# Fitting a nanobody to a YlxR domain-containing protein

The site on this YlxR domain-containing protein posed a problem of mixed chemistry. Its strands and loops offered small, nonpolar side chains, which give a binder little to grip unless the fit is close. Beside them lay charged and polar groups, which are costly to bury without suitable partners.

Target sequence: MHIGPVRTCVGCRLRAVDAELLRVVLVAGVLVPDPGRRRPGRGAWLHPDPECLRVAERRRAFPRALRVPGPLDVAAVREHLEQRLGT

Starting nanobody: QLQLVESGGGLVQPGGSLRLSCAASGFSISLYPMAWVRQPHGKGLEYIATINYDGDIIYYSDSVKGRFTISRDNAKNTLYLQMNSLKPEDTAMYYCARLKVTYDGYYWYKGQGTQVTVSS

Predicted starting complex, target first:
Amino acid sequence: MHIGPVRTCVGCRLRAVDAELLRVVLVAGVLVPDPGRRRPGRGAWLHPDPECLRVAERRRAFPRALRVPGPLDVAAVREHLEQRLGT
Amino acid sequence: QLQLVESGGGLVQPGGSLRLSCAASGFSISLYPMAWVRQPHGKGLEYIATINYDGDIIYYSDSVKGRFTISRDNAKNTLYLQMNSLKPEDTAMYYCARLKVTYDGYYWYKGQGTQVTVSS
């Protein structure tokens, strides 16, 4: 059994092993999900939970975590979470 | 059926201008992030401009910033790229792209492309 790194969810600010979190990255100015964790660059970590996404958006957590000027559109991440929950 | 049809490419001298258009059908561009992507012959893809669904968040790569302008007309379901101060380095196939989100991540759905050639 492998326990991966511990990360902080940018929504709820609780720590979790990275296997429990969704990595989110910025590609060409677009915030996109990176569930495979293969994309280069700085990432943000989020529980795959609509409430954590809502809190992260309200607090502008993604621009801060990714060290870019805001704002960032979360629609792609929201769509991804909806697909995961509909499975 | 989803379609993206790019047009407006051609041969232009350095310093010239072109305006590319991308007509979308089968979906509304108002609901998705859209992008212009280019590929010089024998090289990889470069994402040069993106615009979010309502147009208030726009990205440009450093290679085109200040010279190119992305825009869209949601009523016509059309994406545009105004290219000014063109350079030979801008020679490439230009694609319009729509972000598609999947269970496993995402990908960019691209059209067939339009060729831009900047040469004296």
């Amino acid at each position: 059994m492998h326990i991966g790194p511990v990360r902080t969810c940018v929504g709820c600010r609780l720590r979790a092993v990275d296997a429990e979190l969704l990595r989110v990255v910025l590609v060409a100015g677009v915030l996109v999900p990176d569930p495979g964790r293969r994309r280069p660059g700085r990432g943000a970590w989020l529980h795959p939970d609509p409430e954590c996404l809502r809190v992260a958006e309200r607090r502008r957590a993604f621009p801060r975590a990714l060290r870019v000027p805001g704002p960032l559109d979360v629609a792609a991440v929201r769509e991804h979470l909806e697909q995961r929950l509909g499975t | 059926q989803l379609q993206l049809v790019e047009s407006g490419g051609g041969l232009v001298q350095p310093g010239g201008s072109l305006r590319l258009s991308c007509a979308a059908s089968g979906f509304s561009i108002s609901l998705y992030p859209m992008a212009w992507v280019r590929q010089p012959h024998g090289k990889g893809l470069e994402y040069i401009a993106t615009i979010n669904y309502d147009g208030d968040i726009i990205y440009y790569s450093d290679s085109v910033k200040g010279r190119f302008t992305i825009s869209r007309d949601n009523a016509k379901n059309t994406l545009y790229l105004q290219m000014n101060s063109l350079k030979p380095e801008d020679t490439a196939m230009y694609y319009c792209a729509r972000l598609k989100v999947t269970y496993d991540g995402y990908y960019w759905y691209k059209g067939q492309g339009t060729q831009v050639t900047v040469s004296s």

Structures and binding outcomes alike came from computational models of the complex, and none was measured. Residues are numbered sequentially along each chain, not by an antibody scheme. Each variant was made from, and compared with, the best design so far, called the incumbent.

## 1. Tyr53Gln

Tyr53Gln, in the binder's CDR2 loop, was predicted to strengthen binding and was carried forward. The tyrosine had rested against target Asp73, whereas glutamine only grazed that residue and target Ala75. Binder Asp54 also came close to the like-charged Asp73, so the contacts did not explain the gain.

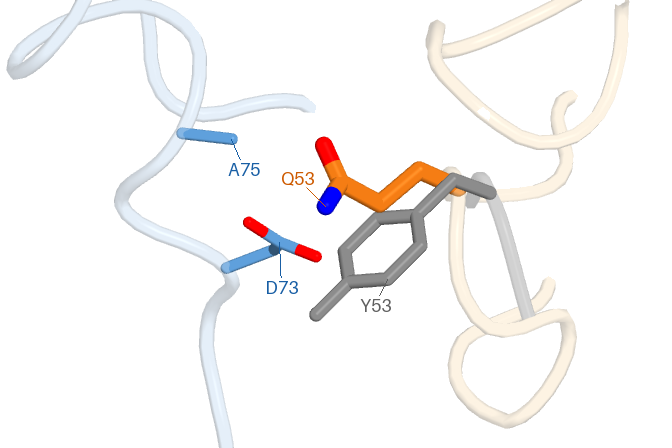
Tyr53Gln, with the old side chain in gray, the new one in orange, and target Asp73 and Ala75 in blue. Dashes in these pictures mark polar contacts in a single prediction; the discussion ignores those that don't recur across predictions.

## 2. Val101Phe

With Val101Phe in CDR3, predicted binding was far weaker. Valine had nestled against Ala76, Glu79 and His80 of a target helix, while its backbone hydrogen-bonded to target Gln83. The variant could not be placed reliably on the target, suggesting that a phenyl ring was too large for this spot.

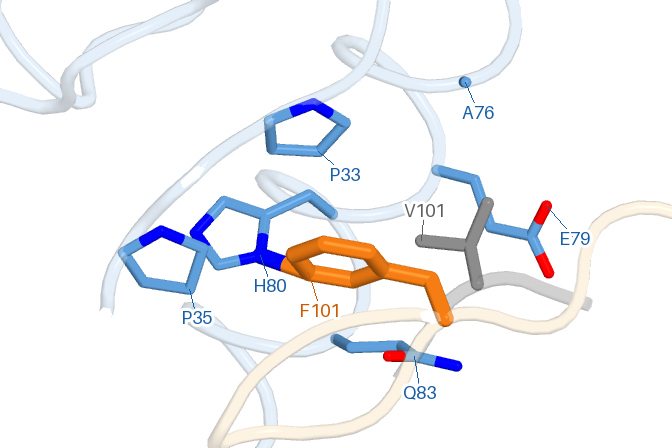
Val101Phe beside target Ala76, Glu79, His80 and Gln83.

## 3. Leu99Phe

Leu99Phe, near the start of CDR3, was predicted to impair binding severely. Leucine had made a nonpolar contact with Val32 on a target strand, and no dependable complex emerged with phenylalanine. Both side chains are hydrophobic, so the likely trouble was the ring's size and rigid shape.

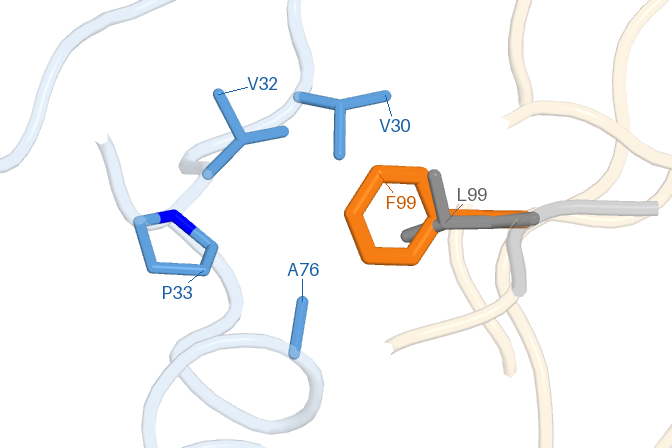
Leu99Phe with target Val30, Val32, Pro33 and Ala76.

## 4. Tyr106Asn

The modelled interaction got much weaker with Tyr106Asn in CDR3. Tyrosine had done double duty, lying against target Val32 and Arg39 and hydrogen-bonding to the arginine. Asparagine left the binding arrangement uncertain. It can form hydrogen bonds too, but probably lacked the necessary reach and packing surface.

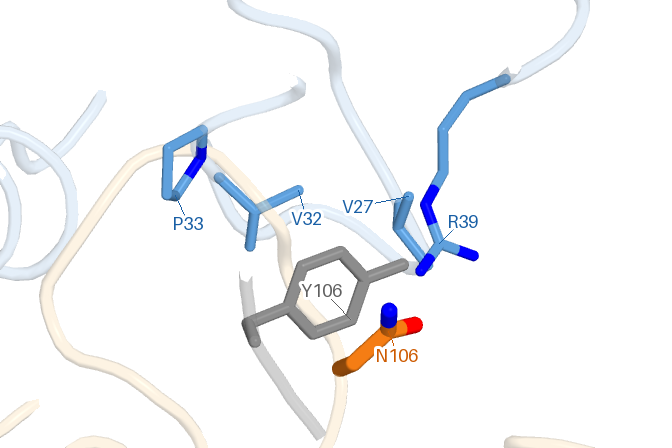
Tyr106Asn laid onto the earlier design's pose, near target Val27, Val32, Pro33 and Arg39.

## 5. Ile57Arg

Ile57Arg, in CDR2, was predicted to weaken binding. Isoleucine had lain along the target loop of Pro71, Leu72 and Asp73. Arginine exchanged that packing for a hydrogen bond to the Pro71 backbone, and binder Asn52 lost its packing against Asp73. The new bond apparently did not repay the loss of a close fit.

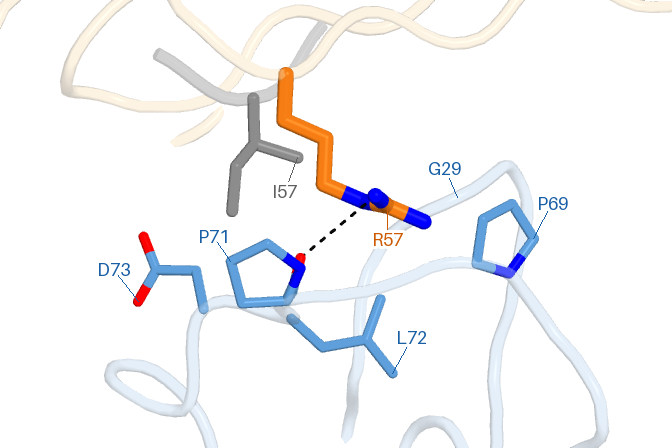
Ile57Arg alongside target Pro71, Leu72 and Asp73.

## 6. Tyr106Trp

The Tyr106Trp variant was predicted to bind more weakly. Tryptophan kept the packing against target Val32 and Arg39, reached Val27 and Pro33 as well, and hydrogen-bonded to the Pro33 backbone instead of Arg39. Broader contact was not enough, perhaps because tyrosine's bond to the arginine was worth more.

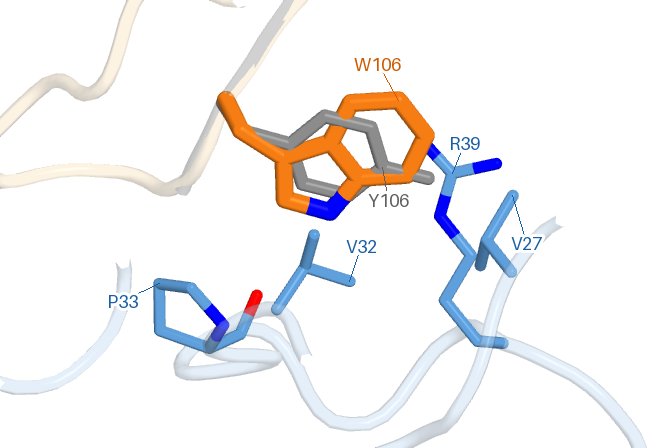
Tyr106Trp among target Val27, Val32, Pro33 and Arg39.

## 7. Gly105Arg

Predicted binding was much weaker after the CDR3 replacement Gly105Arg. Glycine had only brushed target Pro33, Pro35 and His80, and the arginine variant had no trustworthy placement. There may have been little room for a side chain, or the loop may have needed backbone angles that favor glycine.

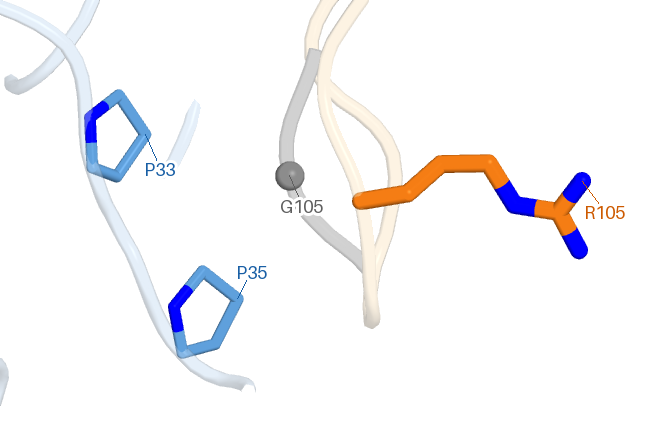
Gly105Arg next to target Pro33 and Pro35.

## 8. Ile57Tyr

Ile57Tyr was predicted to weaken binding greatly. Tyrosine retained contact with target Leu72 and Asp73 and hydrogen-bonded to the backbone of target Gly29, but gave up Pro71. Elsewhere, binder Tyr106 reached target Val27, and binder Asp54 no longer sat close to Asp73. Both this replacement and arginine lost the Pro71 packing, which hinted at its importance, although the contacts did not account for so large a drop.

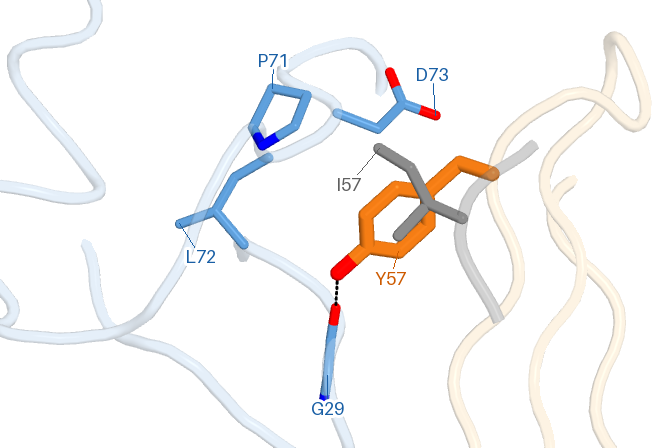
Ile57Tyr with target Gly29, Pro71, Leu72 and Asp73.

## 9. Gly105Leu

Gly105Leu made the modelled interaction far weaker. Where glycine had allowed a light approach to target Pro33, Pro35 and His80, leucine yielded no reliable complex. A nonpolar side chain had now fared as badly as a charged one, pointing to space or backbone shape as the constraint.

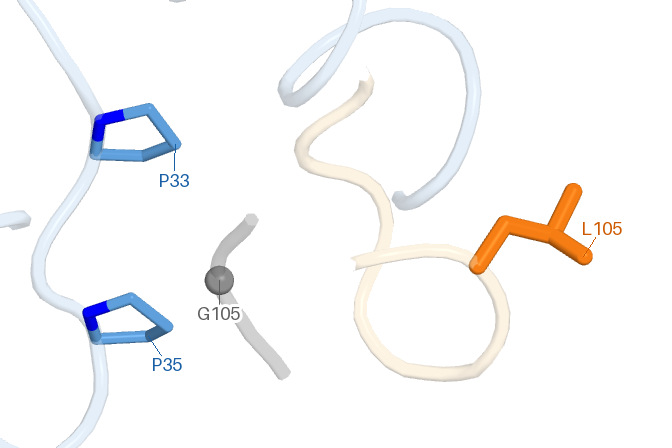
Gly105Leu laid onto the earlier design's pose, beside target Pro33 and Pro35.

## 10. Asn52Lys

The CDR2 replacement Asn52Lys was predicted to impair binding sharply. Asparagine had both touched and hydrogen-bonded to target Asp73. Lysine might seem a natural partner for that carboxylate, yet the variant could not be positioned with confidence. A short, well-placed amide probably suited the geometry better than a long, charged chain.

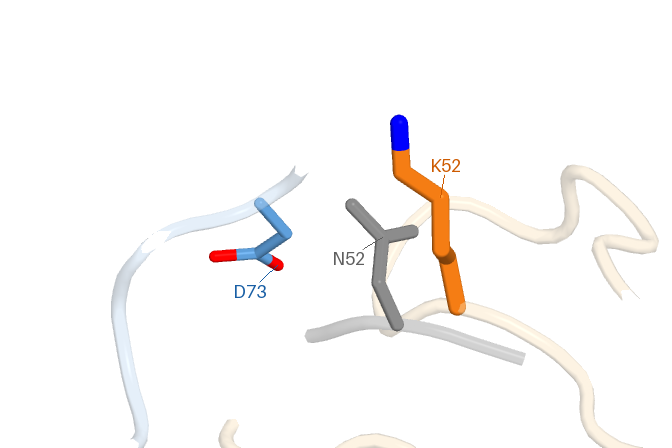
Asn52Lys near target Asp73.

## 11. Lys100Asn

Lys100Asn, in CDR3, was predicted to improve binding and joined Tyr53Gln in the incumbent. Neither lysine nor asparagine touched the target consistently, so direct contacts offered no explanation. An effect on the loop between binder Leu99 and Val101 was possible but unproven.

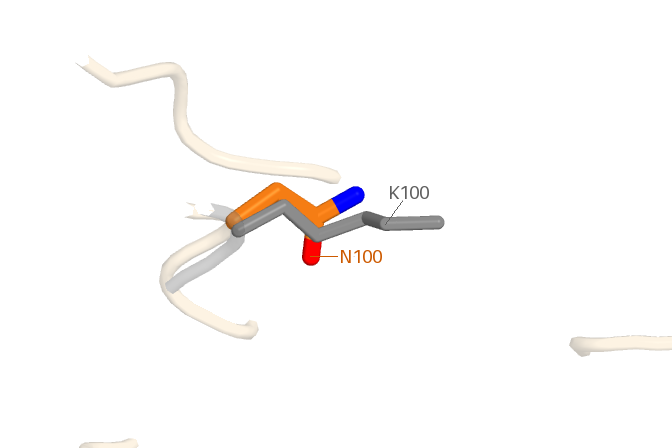
Lys100Asn, with no target residue close enough to be drawn.

## 12. Tyr59Thr

With Tyr59Thr, just past CDR2, the nanobody was predicted to bind far more weakly. Tyrosine had covered target Ala28 and Gly29, whereas threonine made no lasting contact, and the binder shifted. Binder Tyr47 left Ala28, and binder Thr50 lost both its hydrogen bond to that residue's backbone and its packing against target Val30.

Binder Pro33, Ile57 and Leu99 picked up target Val30, Gly29 and Val27, respectively, without making up the difference. The tyrosine ring seemed to help set the orientation of the whole nanobody.

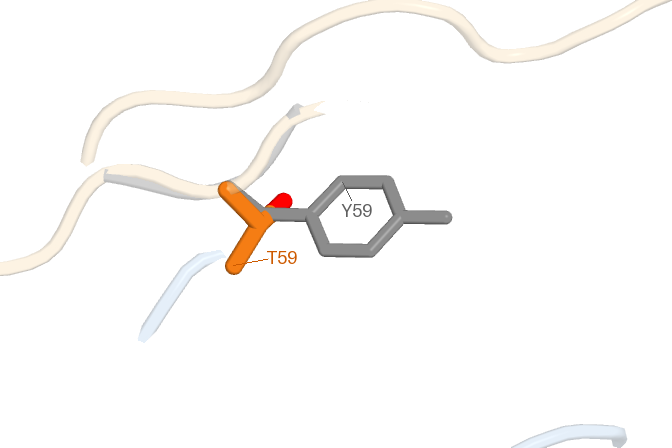
Tyr59Thr, with the old binder laid onto the new pose and no target residue near enough to be drawn.

## 13. Pro33Thr

The modelled interaction got stronger with Pro33Thr in the binder's CDR1, and this variant became the incumbent. Proline had made no persistent contact, while threonine settled against target Val30, a residue also contacted by binder Thr50 and Trp108. It plausibly filled out that patch, though releasing proline's backbone constraint could also have helped.

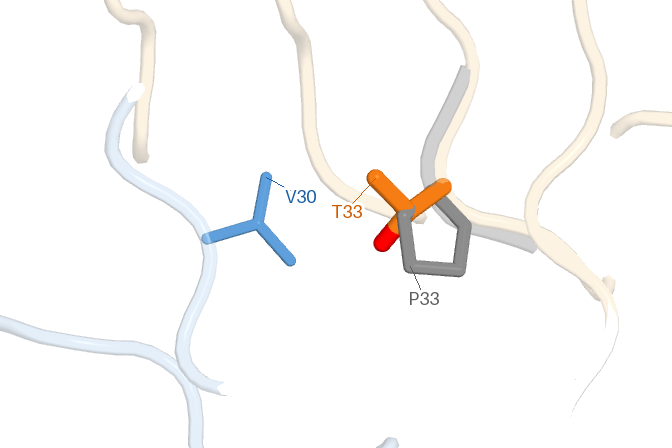
Binder replacement Pro33Thr beside target Val30.

## 14. Val101Tyr

Val101Tyr left predicted binding much weaker. Tyrosine still touched target Ala76 and Glu79 but lost valine's packing against His80 and backbone hydrogen bond to Gln83. The backbone bond from binder Thr102 to His80 also disappeared, as did the contact between binder Leu99 and target Val32, although binder Tyr106 gained target Val27. As with phenylalanine, bulk probably kept CDR3 from seating against the helix.

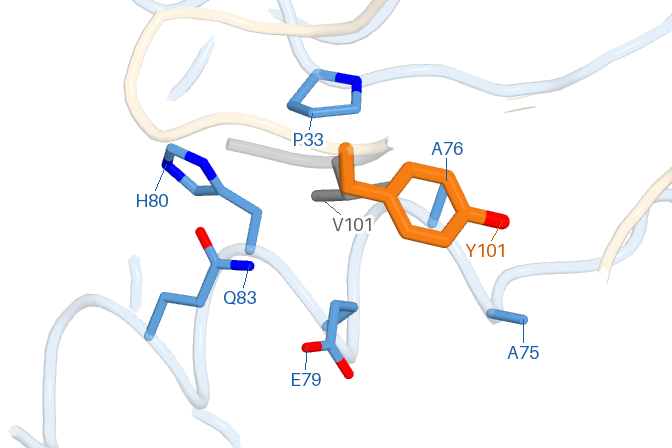
Val101Tyr with target Ala76, Glu79, His80 and Gln83.

## 15. Asp104Ile

Predicted binding was essentially unchanged by Asp104Ile in CDR3, so the incumbent kept aspartate. The old side chain had skimmed target Pro35, and isoleucine made only glancing contact with Pro35 and His80. Tolerance of such different chemistry suggested a position on the rim of the interface.

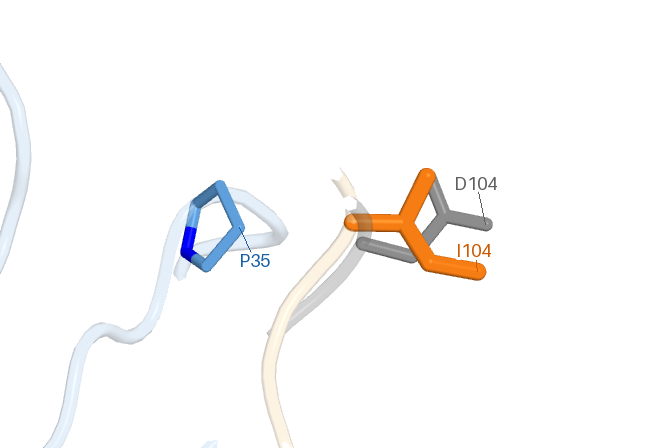
Asp104Ile near target Pro35.

## 16. Tyr59Val

Tyr59Val was predicted to impair binding. Valine kept the contact with target Gly29 but not Ala28, and binder Asn52 lost its hydrogen bond to target Asp73. Together with the threonine result, this suggested that short, branched side chains could not cover this loop as a flat ring did.

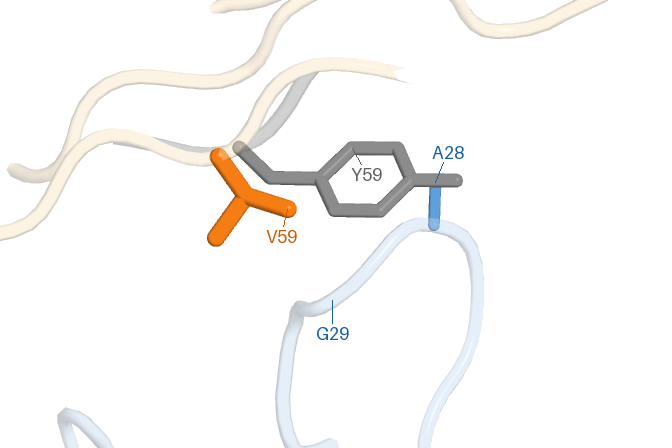
Tyr59Val beside target Ala28 and Gly29.

## 17. Val101Lys

The Val101Lys variant was predicted to bind much more weakly. Lysine lay against target Glu79 and formed a salt bridge with it, but lost valine's packing against Ala76 and His80. The backbone hydrogen bonds from binder positions 101 and 103 to target Gln83, and from Thr102 to His80, vanished too, while binder Tyr106 gained target Val27. An ion pair apparently could not replace the close approach that compact valine allowed.

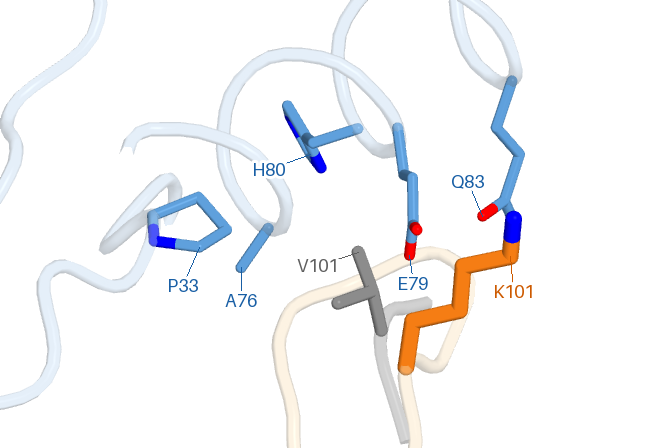
Val101Lys among target Ala76, Glu79, His80 and Gln83.

## The best design and what this target wants

The best design carried Pro33Thr, Tyr53Gln and Lys100Asn. It was predicted to bind far more tightly than the starting nanobody, and its interface was modelled with confidence.

Final nanobody: QLQLVESGGGLVQPGGSLRLSCAASGFSISLYTMAWVRQPHGKGLEYIATINQDGDIIYYSDSVKGRFTISRDNAKNTLYLQMNSLKPEDTAMYYCARLNVTYDGYYWYKGQGTQVTVSS

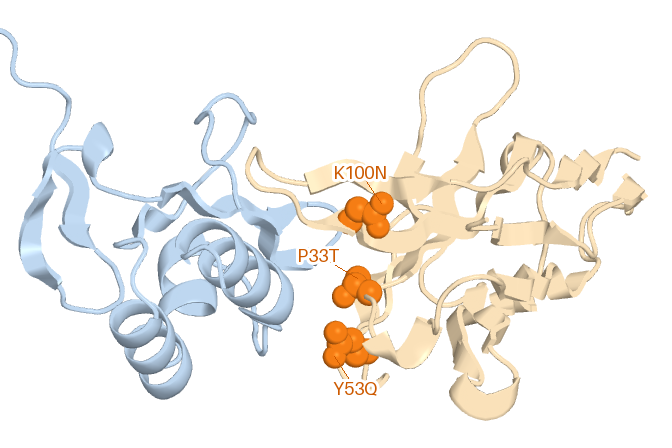
The whole final complex, with the target in pale blue, the binder in pale orange and the side chains that differ from the start as orange spheres.

The predictions favored a CDR3 that fitted closely, with compact valine at binder position 101 and the backbone of residues 101 to 103 hydrogen-bonded to target His80 and Gln83. They also favored glycine at 105, leucine at 99 against target Val32, and tyrosine at 106, which supplied both packing and a hydrogen bond to target Arg39.

Outside CDR3, the models preferred a small threonine at 33 against target Val30, a short amide at 52 for target Asp73, aliphatic isoleucine at 57 along the target's Pro71 loop, and a tyrosine ring at 59 over target Ala28 and Gly29. Binder Tyr47, Thr50 and Trp108 also made contacts but were never varied. Neutral amides at 53 and 100 helped for unclear reasons, and position 104 tolerated isoleucine.

The predictions argued against aromatic rings at 57, 99 or 101, bulky side chains at 105, and short ones at 59 or 106. They also disfavored long, positively charged residues at 52, 57 and 101, despite the acidic target residues nearby.